# Reading a Designed Interface on a PucR Family Regulator

What does a small protein meet when it settles on this target, a PucR family transcriptional regulator from Bacillus (perhaps one domain of it)? The binder is a 63-residue minibinder built largely from β-strands. Nothing here was measured at the bench: the structures are computed, and so is every judgement of better or worse.

Target sequence: MVKGDMGIVLMEETGSWSKMSGRLLSFLKQLQMLVSIQANHTISFGVSLTSCRTTHLSEGYSEALEALQAGHLSSQAEYIQFYQAKDVPDLLKLIPRKDLVTFHQMHLHPVYEADQNLLHTLSVYLETHCHISETAKRLSIHRNTVIYRLEKCEELLRISLKDPEATLRLRLALRIQMLLSPHPD

Starting binder, the first reference: EEDEVTAEVKDGLITFYVKPPGSDKVYTITIRLDDDEPLVLVITFNEGDDGTFFVVPLRPKKN

Folding the sequences together gives this model.
């Protein structure tokens, strides 16, 4: 359970969700301005996505904490961050690291270890919805070079890139690689 | 349509005085300026149990 004081402000709801969220955002911005001007401090907010009854504090608190942590990664000194529904990277973070590593090794490692040009070409190919000509254009190389590199990937991975299940696993493995890798220097 | 908010700083506390639109009531929120722990603030939009949760870090400005 989180330590701290809990304040409750009763606000009259005046309409639709969009009007309610706009009123809330305006209120929080007023608090930020007053804290800045009156106390020479900054204040930031992580905001839960859904209404929670006070008897179910842990869900609302967890959402607000995750939102706050996401906003903290921004470059802003103060922020108002709303909780966002989980996307693919968020779901992958729920999996133990060793299982993420095993999946990456099983499905992508042979290309990852062999040649960064193969890996980059494969990644762009998947981003273009498997279009060779668009891949060649983005990489500024001849389409025959793309074809050659993709054939090497198929050989190394022992798959067909025309198989939608294979490309699904590769897209997941690439997302896992992004989670496991530090940013390039 | 906006809330009327003013603030007062006293004795290491900031107090907000909040008047919702169309209301005669003024509500107060008090935050310690020197608190190292996150504040949990629950704001309800109607009378009842439903609300939105905040976790609120407060930090001194740097020059």
């Amino acid at each position: 359970m989180v330590k701290g004081d809990m304040g409750i402000v009763l606000m009259e709801e005046t309409g639709s969700w969009s009007k309610m969220s706009g009123r809330l955002l305006s209120f929080l911005k007023q608090l930020q301005m007053l804290v800045s001007i009156q106390a020479n401090h900054t204040i930031s907010f992580g905001v839960s996505l859904t209404s929670c009854r006070t008897t179910h504090l842990s869900e609302g608190y967890s959402e607000a904490l995750e939102a706050l942590q996401a906003g903290h990664l921004s470059s802003q000194a103060e922020y108002i961050q709303f909780y966002q529904a989980k996307d693919v990277p968020d779901l992958l973070k729920l999996i133990p690291r060793k299982d993420l590593v095993t999946f990456h090794q099983m499905h992508l490692h042979p290309v990852y270890e062999a040649d960064q040009n193969l890996l980059h070409t494969l990644s762009v190919y998947l981003e273009t919805h498997c279009h060779i000509s668009e891949t060649a254009k983005r990489l500024s190389i001849h389409r025959n070079t793309v074809i050659y590199r993709l054939e090497k990937c198929e050989e190394l991975l022992r798959i067909s890139l025309k198989d939608p299940e294979a490309t699904l696993r590769l897209r997941l493995a690439l997302r896992i690689q992004m989670l496991l890798s530090p940013h390039p220097d | 349509e906006e809330d009327e908010v003013t603030a007062e700083v006293k004795d290491g506390l900031i107090t907000f005085y909040v008047k919702p639109p169309g209301s005669d009531k003024v509500y107060t929120i008090t935050i310690r300026l020197d608190d190292d722990e996150p504040l949990v603030l629950v704001i309800t939009f109607n009378e009842g149990d439903d609300g939105t949760f905040f976790v609120v870090p407060l930090r001194p400005k740097k020059n």

The covered surface has three parts. A target strand, H41 to V47, offers its open edge, and the binder's strand 5 pairs with it, backbone to backbone. Beside it lies a greasy helical face with F27, L31, L34 and V35, where binder strands 1 and 2 rest. A second helix brings Y61, A64, L65 and L68 towards strand 5. Charge is sparser, but the target's R23 sits near the binder's acidic first residues. Each candidate below changes the current reference, and replaces it only if it ranks better.

## 1. F16P

What happens if F16, in the binder's strand 2, becomes proline? The candidate ranks far worse, and the reference stays. In the reference, F16 lies against the target's L31, L34 and V35, a wholly nonpolar patch. With P16, the prediction finds no placement it trusts, so there are no new contacts to read. Proline has no aromatic ring and is much smaller, which probably leaves that patch poorly filled.

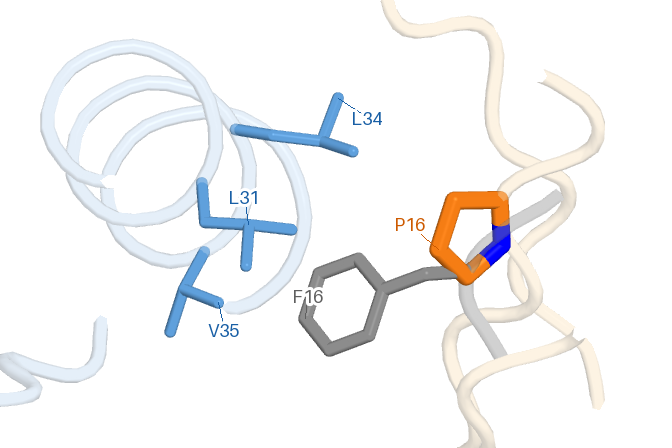
Close-up of F16P, with the old side chain in gray, the new one in orange and the target's L31, L34 and V35 in blue. Dashes in these pictures mark polar contacts in a single prediction; the text counts only contacts that most of the models share.

## 2. I14T

Two residues earlier on the same strand sits I14; how does the mutation I14T fare? It is predicted to be very damaging, and the reference is kept. I14 packs against V35 of the target, one nonpolar side chain on another. Once threonine takes its place, the binder's position can no longer be predicted with confidence. A likely reason is polarity: threonine brings a hydroxyl to a spot where the target offers only hydrocarbon.

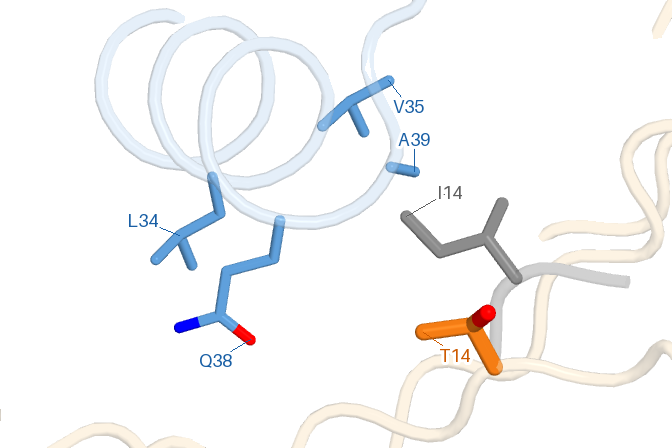
Close-up of I14T, with the target's L34, V35, Q38 and A39.

## 3. P38H + D50F + K61Q

Now take three mutations at once: P38H in a loop, D50F in strand 5 and K61Q near the binder's end. What is their joint effect? Strongly negative, by prediction, so the reference does not change. P38 and D50 make only light contact, near V2 and G4 and near S51, C52 and R53. K61 does more: it hydrogen-bonds to S36, packs on S36, N40, H41 and T42, and pairs with N40 through its backbone. The modelled complex loses its definite arrangement. Q61 lacks lysine's charge and length, which may matter, but the blame cannot be divided among the three.

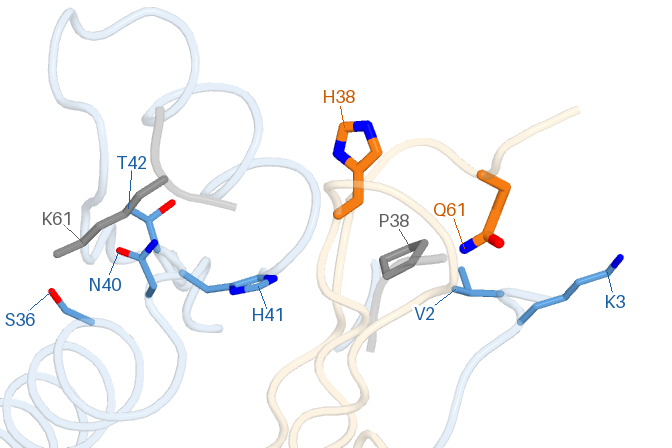
Close-up of K61Q and P38H, laid onto the earlier design's pose, with the target's V2, K3, S36, N40, H41 and T42.

## 4. L58V

Does it matter whether residue 58, in strand 5, is leucine or valine? It does: L58V ranks better and becomes the new reference. Yet V58 touches the same target residues as L58 did, H41 and I43. Elsewhere, the binder's D34 gains a hydrogen bond to H41, while K61 no longer packs on T42. The smaller side chain seems to be enough for this spot, though the contacts do not fully explain why it is preferred.

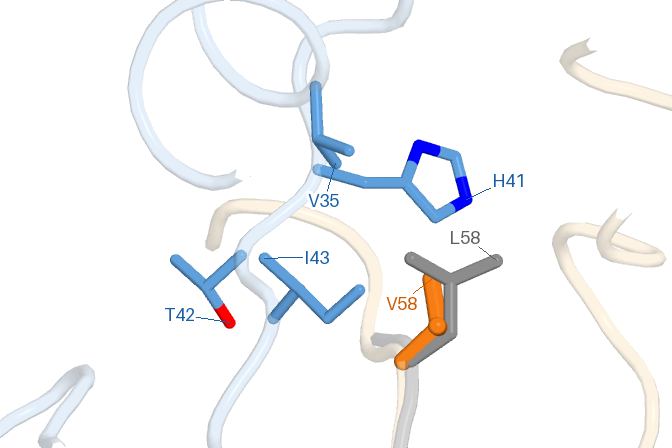
Close-up of L58V, with the target's V35, H41, T42 and I43.

## 5. F16Y

Return to position 16 and keep the ring this time: what does F16Y do? Predicted binding is greatly reduced, and the reference remains. The old side chain rests on L31, L34 and V35; with tyrosine, no reliable pose emerges. Tyrosine differs from phenylalanine by a single hydroxyl, so the probable trouble is a polar group facing a patch that has nothing polar to offer it. An aromatic ring alone, it appears, does not satisfy this site.

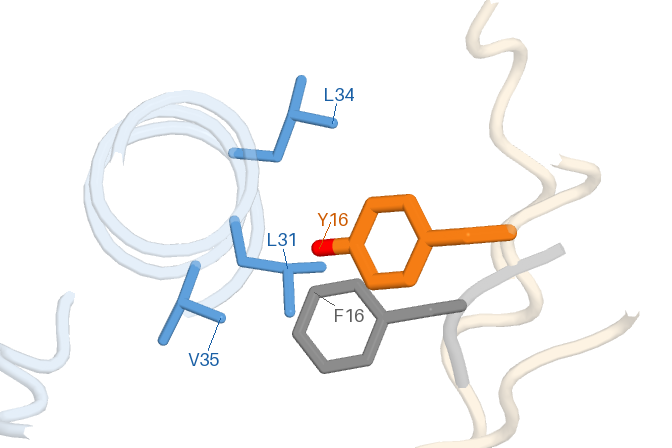
Close-up of F16Y, with the target's L31, L34 and V35.

## 6. T52P

What if proline goes into strand 5 instead, as T52P? The mutation is predicted to be tolerated: the candidate ranks about level with the reference, which therefore stays. T52 only grazes L24, V47 and S48, and P52 only grazes R23. The binder does shift on the target, and D3 loses its packing on F27 while V58 loses H41 and I43. Those losses might be expected to cost something, and the contacts do not show what makes up for them.

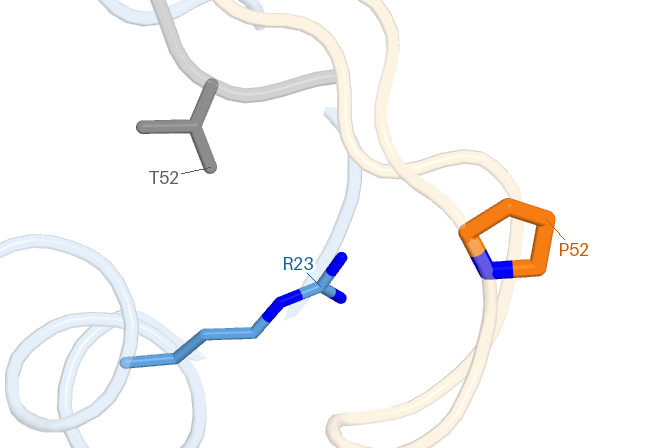
Close-up of T52P, with the old binder laid onto the new pose and the target's R23.

## 7. L39V

Consider L39, at the start of strand 4: how does shortening it to valine, L39V, change the ranking? The candidate is superior by the score and is carried forward as the reference. L39 packs on the target's D5, whereas V39 only brushes it. The pose moves, too. D3 now reaches M11, Y27 reaches V9 and F53 reaches W17; in exchange, D3 leaves F27, V5 leaves Q30 and D34 loses its hydrogen bond to H41. A nonpolar side chain gains little from an acidic neighbour, so trimming it probably costs little.

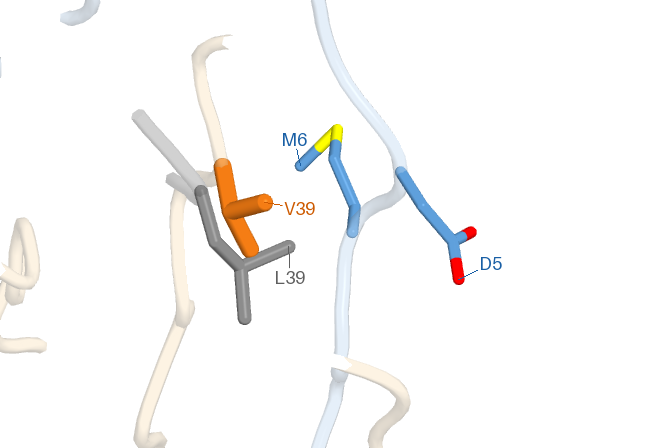
Close-up of L39V, with the target's D5 and M6.

## 8. V5A + T6L + L41P

Which way does the ranking go when V5A and T6L in strand 1 are joined by L41P in strand 4? Sharply down; this candidate is far inferior, and the reference holds. V5 packs on F27 and L34, T6 lightly meets L34, and L41 comes near G7, L31 and F45. After the change, the model cannot place the binder with any assurance. Alanine is smaller than valine and may fill less of the space beside F27 and L34, but no single mutation can be held responsible.

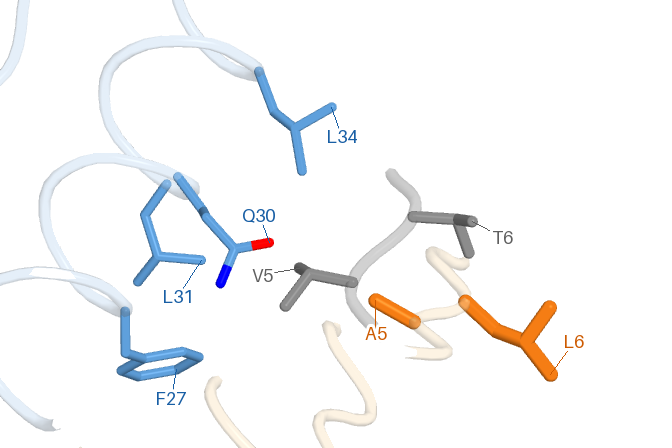
Close-up of V5A and T6L, laid onto the earlier design's pose, with the target's F27, Q30, L31 and L34.

## 9. P20L + V42I + N63S

Here P20L changes a loop, V42I changes strand 4 and N63S changes the binder's tail; what do they do together? The predicted effect is heavily negative, and the reference is unchanged. P20 packs on M11, while L20 only skims R23. V42 packs on M6 and pairs through its backbone with G7 and V9; I42 packs on L10 instead, without that pairing. N63 holds N40, H41 and T42 by packing and hydrogen bonds, and S63 keeps no steady contact. D3 and F45 also lose backbone bonds to Q30 and E13. Serine's shorter reach may contribute, but the three effects cannot be separated.

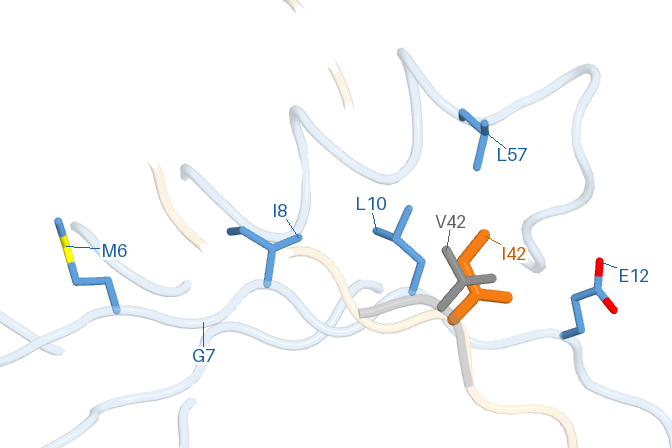
Close-up of V42I, with the target's M6, G7, I8, L10, E12 and L57.

## 10. V42P + F54I + P57E

What follows from V42P in strand 4 combined with F54I and P57E in strand 5? This candidate ranks better and becomes the reference. The binder shifts on the target. V42 gives up M6 and its backbone pairing with G7 and V9, and P42 packs on Y61. F54 had packed on S48, L57 and G60 and bonded to S48 through its backbone; I54 sits on F45 and V47. P57 had packed on I43 and F45; E57 pairs with S44 through its backbone, packs on L68 and hydrogen-bonds to H72.

Elsewhere, E2 bonds to S26, V5 regains Q30, and the backbone of D34 bonds to H41. V40 loses its backbone bonds to D5 and G7 and its packing on Y61. Glutamate's polar, charged group plausibly suits a place beside H72, but the credit belongs to the trio.

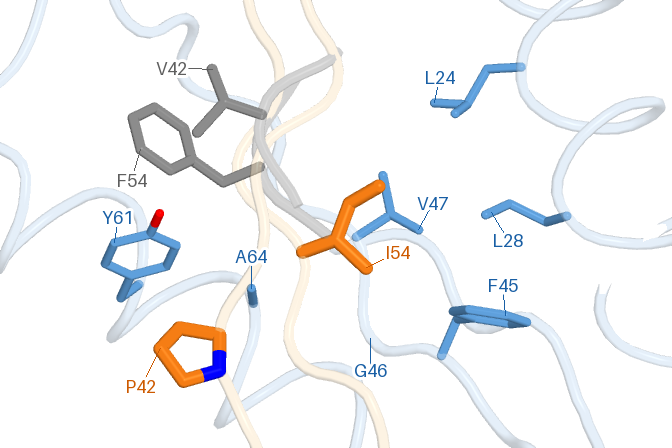
Close-up of F54I and V42P, with the target's L24, L28, F45, G46, V47, Y61 and A64.

## 11. V40E

If a residue has no steady contact with the target, can it be changed freely? V40E, in strand 4, tests the idea, and it ranks worse; the reference stays. Neither V40 nor E40 holds a lasting contact, so the site itself explains nothing. Other places do change: P38 picks up L65 and L68, and I43 picks up F27, but E2 loses S26, V5 loses Q30 and the backbone of D34 loses H41. Why a charge here should have that effect remains unclear.

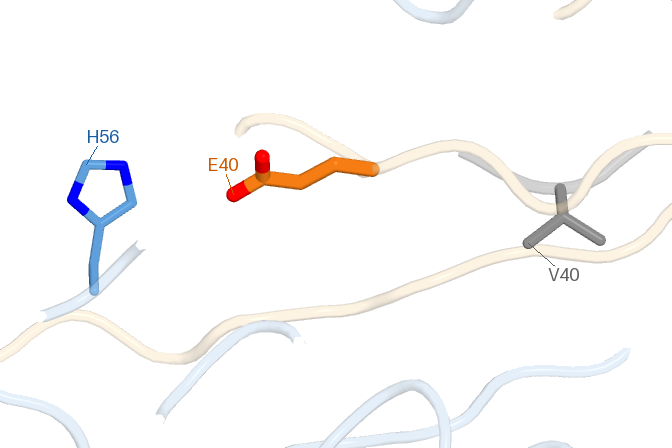
Close-up of V40E, with the old binder laid onto the new pose and the target's H56.

## 12. E2D

What does the loop residue E2 need to be: glutamate exactly, or would aspartate, E2D, serve? Predicted binding is essentially unchanged, so the reference is kept. E2 hydrogen-bonds to the target's S26, and so does D2. The two side chains carry the same acidic group and differ slightly in length, which probably explains the near-equal result.

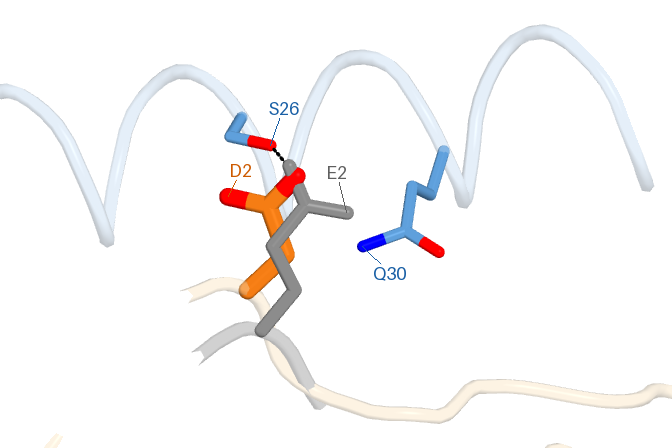
Close-up of E2D, with the target's S26 and Q30.

## 13. L33H

How does L33H, a mutation in the loop after strand 3, rank? Far worse, and the reference stands. L33 packs on both A39 and H41; H33 keeps only H41. The backbone of R59 gains a hydrogen bond to T42, but V5 drops Q30, the backbone of D34 drops H41 and T52 drops L24. Histidine is more polar than leucine, which probably makes it a poorer partner for the small, nonpolar A39.

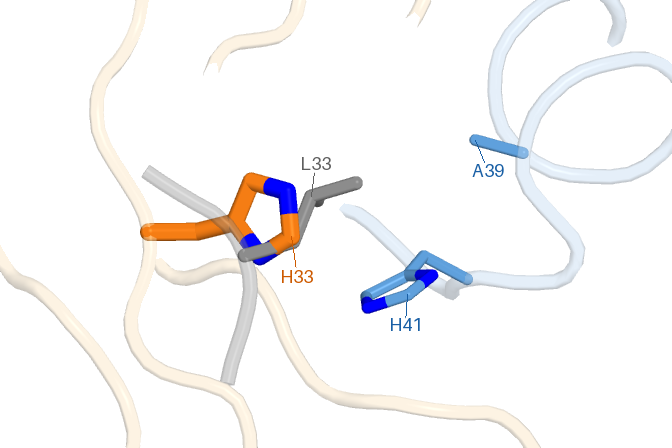
Close-up of L33H, with the target's A39 and H41.

## 14. E2H

Position 2 again, now with a different chemistry: what does E2H do? It is predicted to be damaging, and the reference is retained. The hydrogen bond from E2 to S26 fades to a light touch from H2. There are gains, since V40 packs on Y61, D50 forms a salt bridge with R53, and the backbone of R59 bonds to T42. But V5 leaves Q30, the backbone of D34 leaves H41 and P42 leaves Y61. Beside the result for aspartate, this suggests that the acidic group is what counts here.

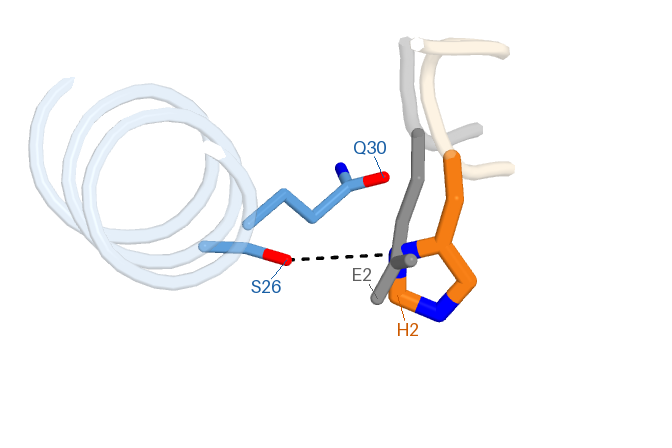
Close-up of E2H, with the target's S26 and Q30.

## 15. P20A + Y27I + E57V

Suppose P20A in a loop, Y27I in strand 3 and E57V in strand 5 arrive together; where does that leave the design? It ranks far worse, and the reference does not move. P20 skims L10, M11 and R23, and A20 only R23. Y27 has no steady contact, while I27 packs on I8. E57 gives up S44, L68 and H72; V57 pairs with G46 and packs on Y61, A64 and L65 as the pose shifts. P38, V40 and I43 gain packing, but the contacts of E2 with S26, V5 with Q30 and D34 with H41 disappear. Valine cannot offer H72 a hydrogen bond, a possible part of a loss that all three share.

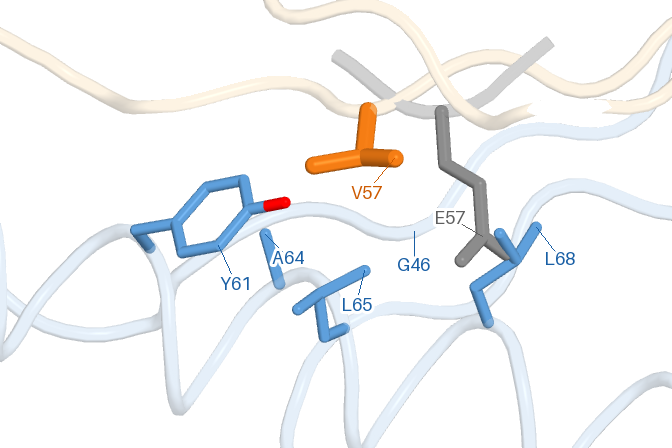
Close-up of E57V, with the old binder laid onto the new pose and the target's G46, Y61, A64, L65 and L68.

## 16. I43F

Would a larger side chain at I43, in strand 4, change the picture, as in I43F? The candidate is inferior by the score, and the reference remains. This happens even though F43 packs on L10, L24 and F27, where I43 merely grazes Y61. P38 and V40 also gain packing, and T52 bonds to the backbone of S48. Against that, E2 loses S26, V5 loses Q30 and the backbone of D34 loses H41. The added bulk may be gaining its own contacts at the expense of others.

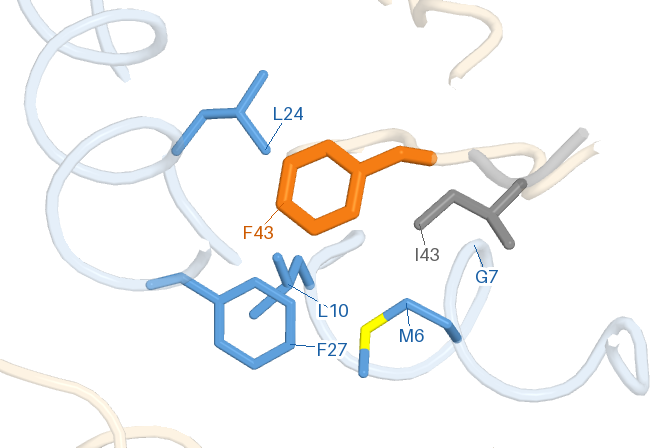
Close-up of I43F, with the old binder laid onto the new pose and the target's M6, G7, L10, L24 and F27.

## 17. E1D

Aspartate can also be tried at the very first residue: how does E1D compare? It ranks worse, so the reference stays. E1 lies lightly against R23, and D1 has no steady contact at all. The backbone of R59 gains T42, while V5 loses Q30, the backbone of D34 loses H41 and T52 loses L24. The shorter acid probably reaches less well towards the positive R23.

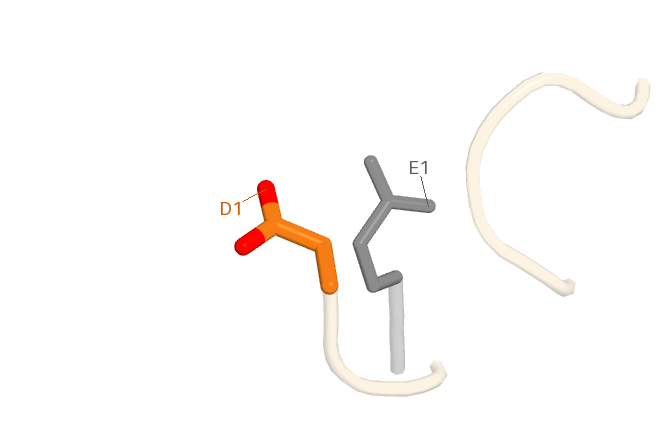
Close-up of E1D, where no target residue is close enough to be drawn.

## What this target wants from a binder

Which design stands at the end? It is the candidate with V42P, F54I and P57E, built on L58V and L39V. It is predicted to rank far better than the starting binder, though whether it binds in reality is unknown.

Best design: EEDEVTAEVKDGLITFYVKPPGSDKVYTITIRLDDDEPVVLPITFNEGDDGTFIVVEVRPKKN

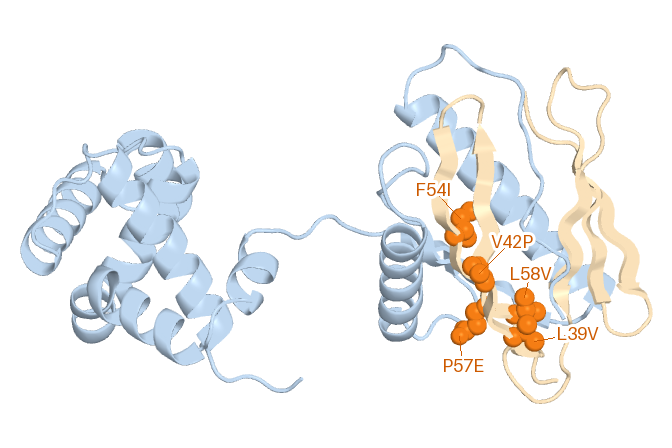
The whole final complex, with the target in pale blue, the binder in pale orange and the side chains that differ from the start shown as orange spheres.

What do the predictions favor? First, a nonpolar face against the helix that carries L31, L34 and V35. F16 is the clearest case: both losing a ring and adding a hydroxyl rank far worse. I14 should stay greasy, and so should L33, which covers A39 and H41. V5 belongs to the same face, but it was changed only alongside others.

Second, strand 5 should keep its backbone pairing with the target strand. Valine is favored at 58. Isoleucine at 54 and glutamate at 57, beside H72, are promising, but they rose together with proline at 42, so their separate worth is unknown. F53, which packs widely around L57, G60 and Y61, was never varied.

Third, acids belong near R23 and S26. Position 2 accepts either acid but not histidine, while position 1 favors the longer glutamate. D3 and E47 form modelled salt bridges with R23 and are sensible to keep, though neither was tested.

What is best avoided? Polar groups facing the greasy helix, a bulky ring at 43, and a charge at 40, even though V40 itself touches nothing steadily. Proline calls for judgement by position: it ranks far worse at 16, is tolerated at 52, and sits within a favored combination at 42. K61 and N63 hold the edge near N40, and changing either is a risk, though each was altered only in company.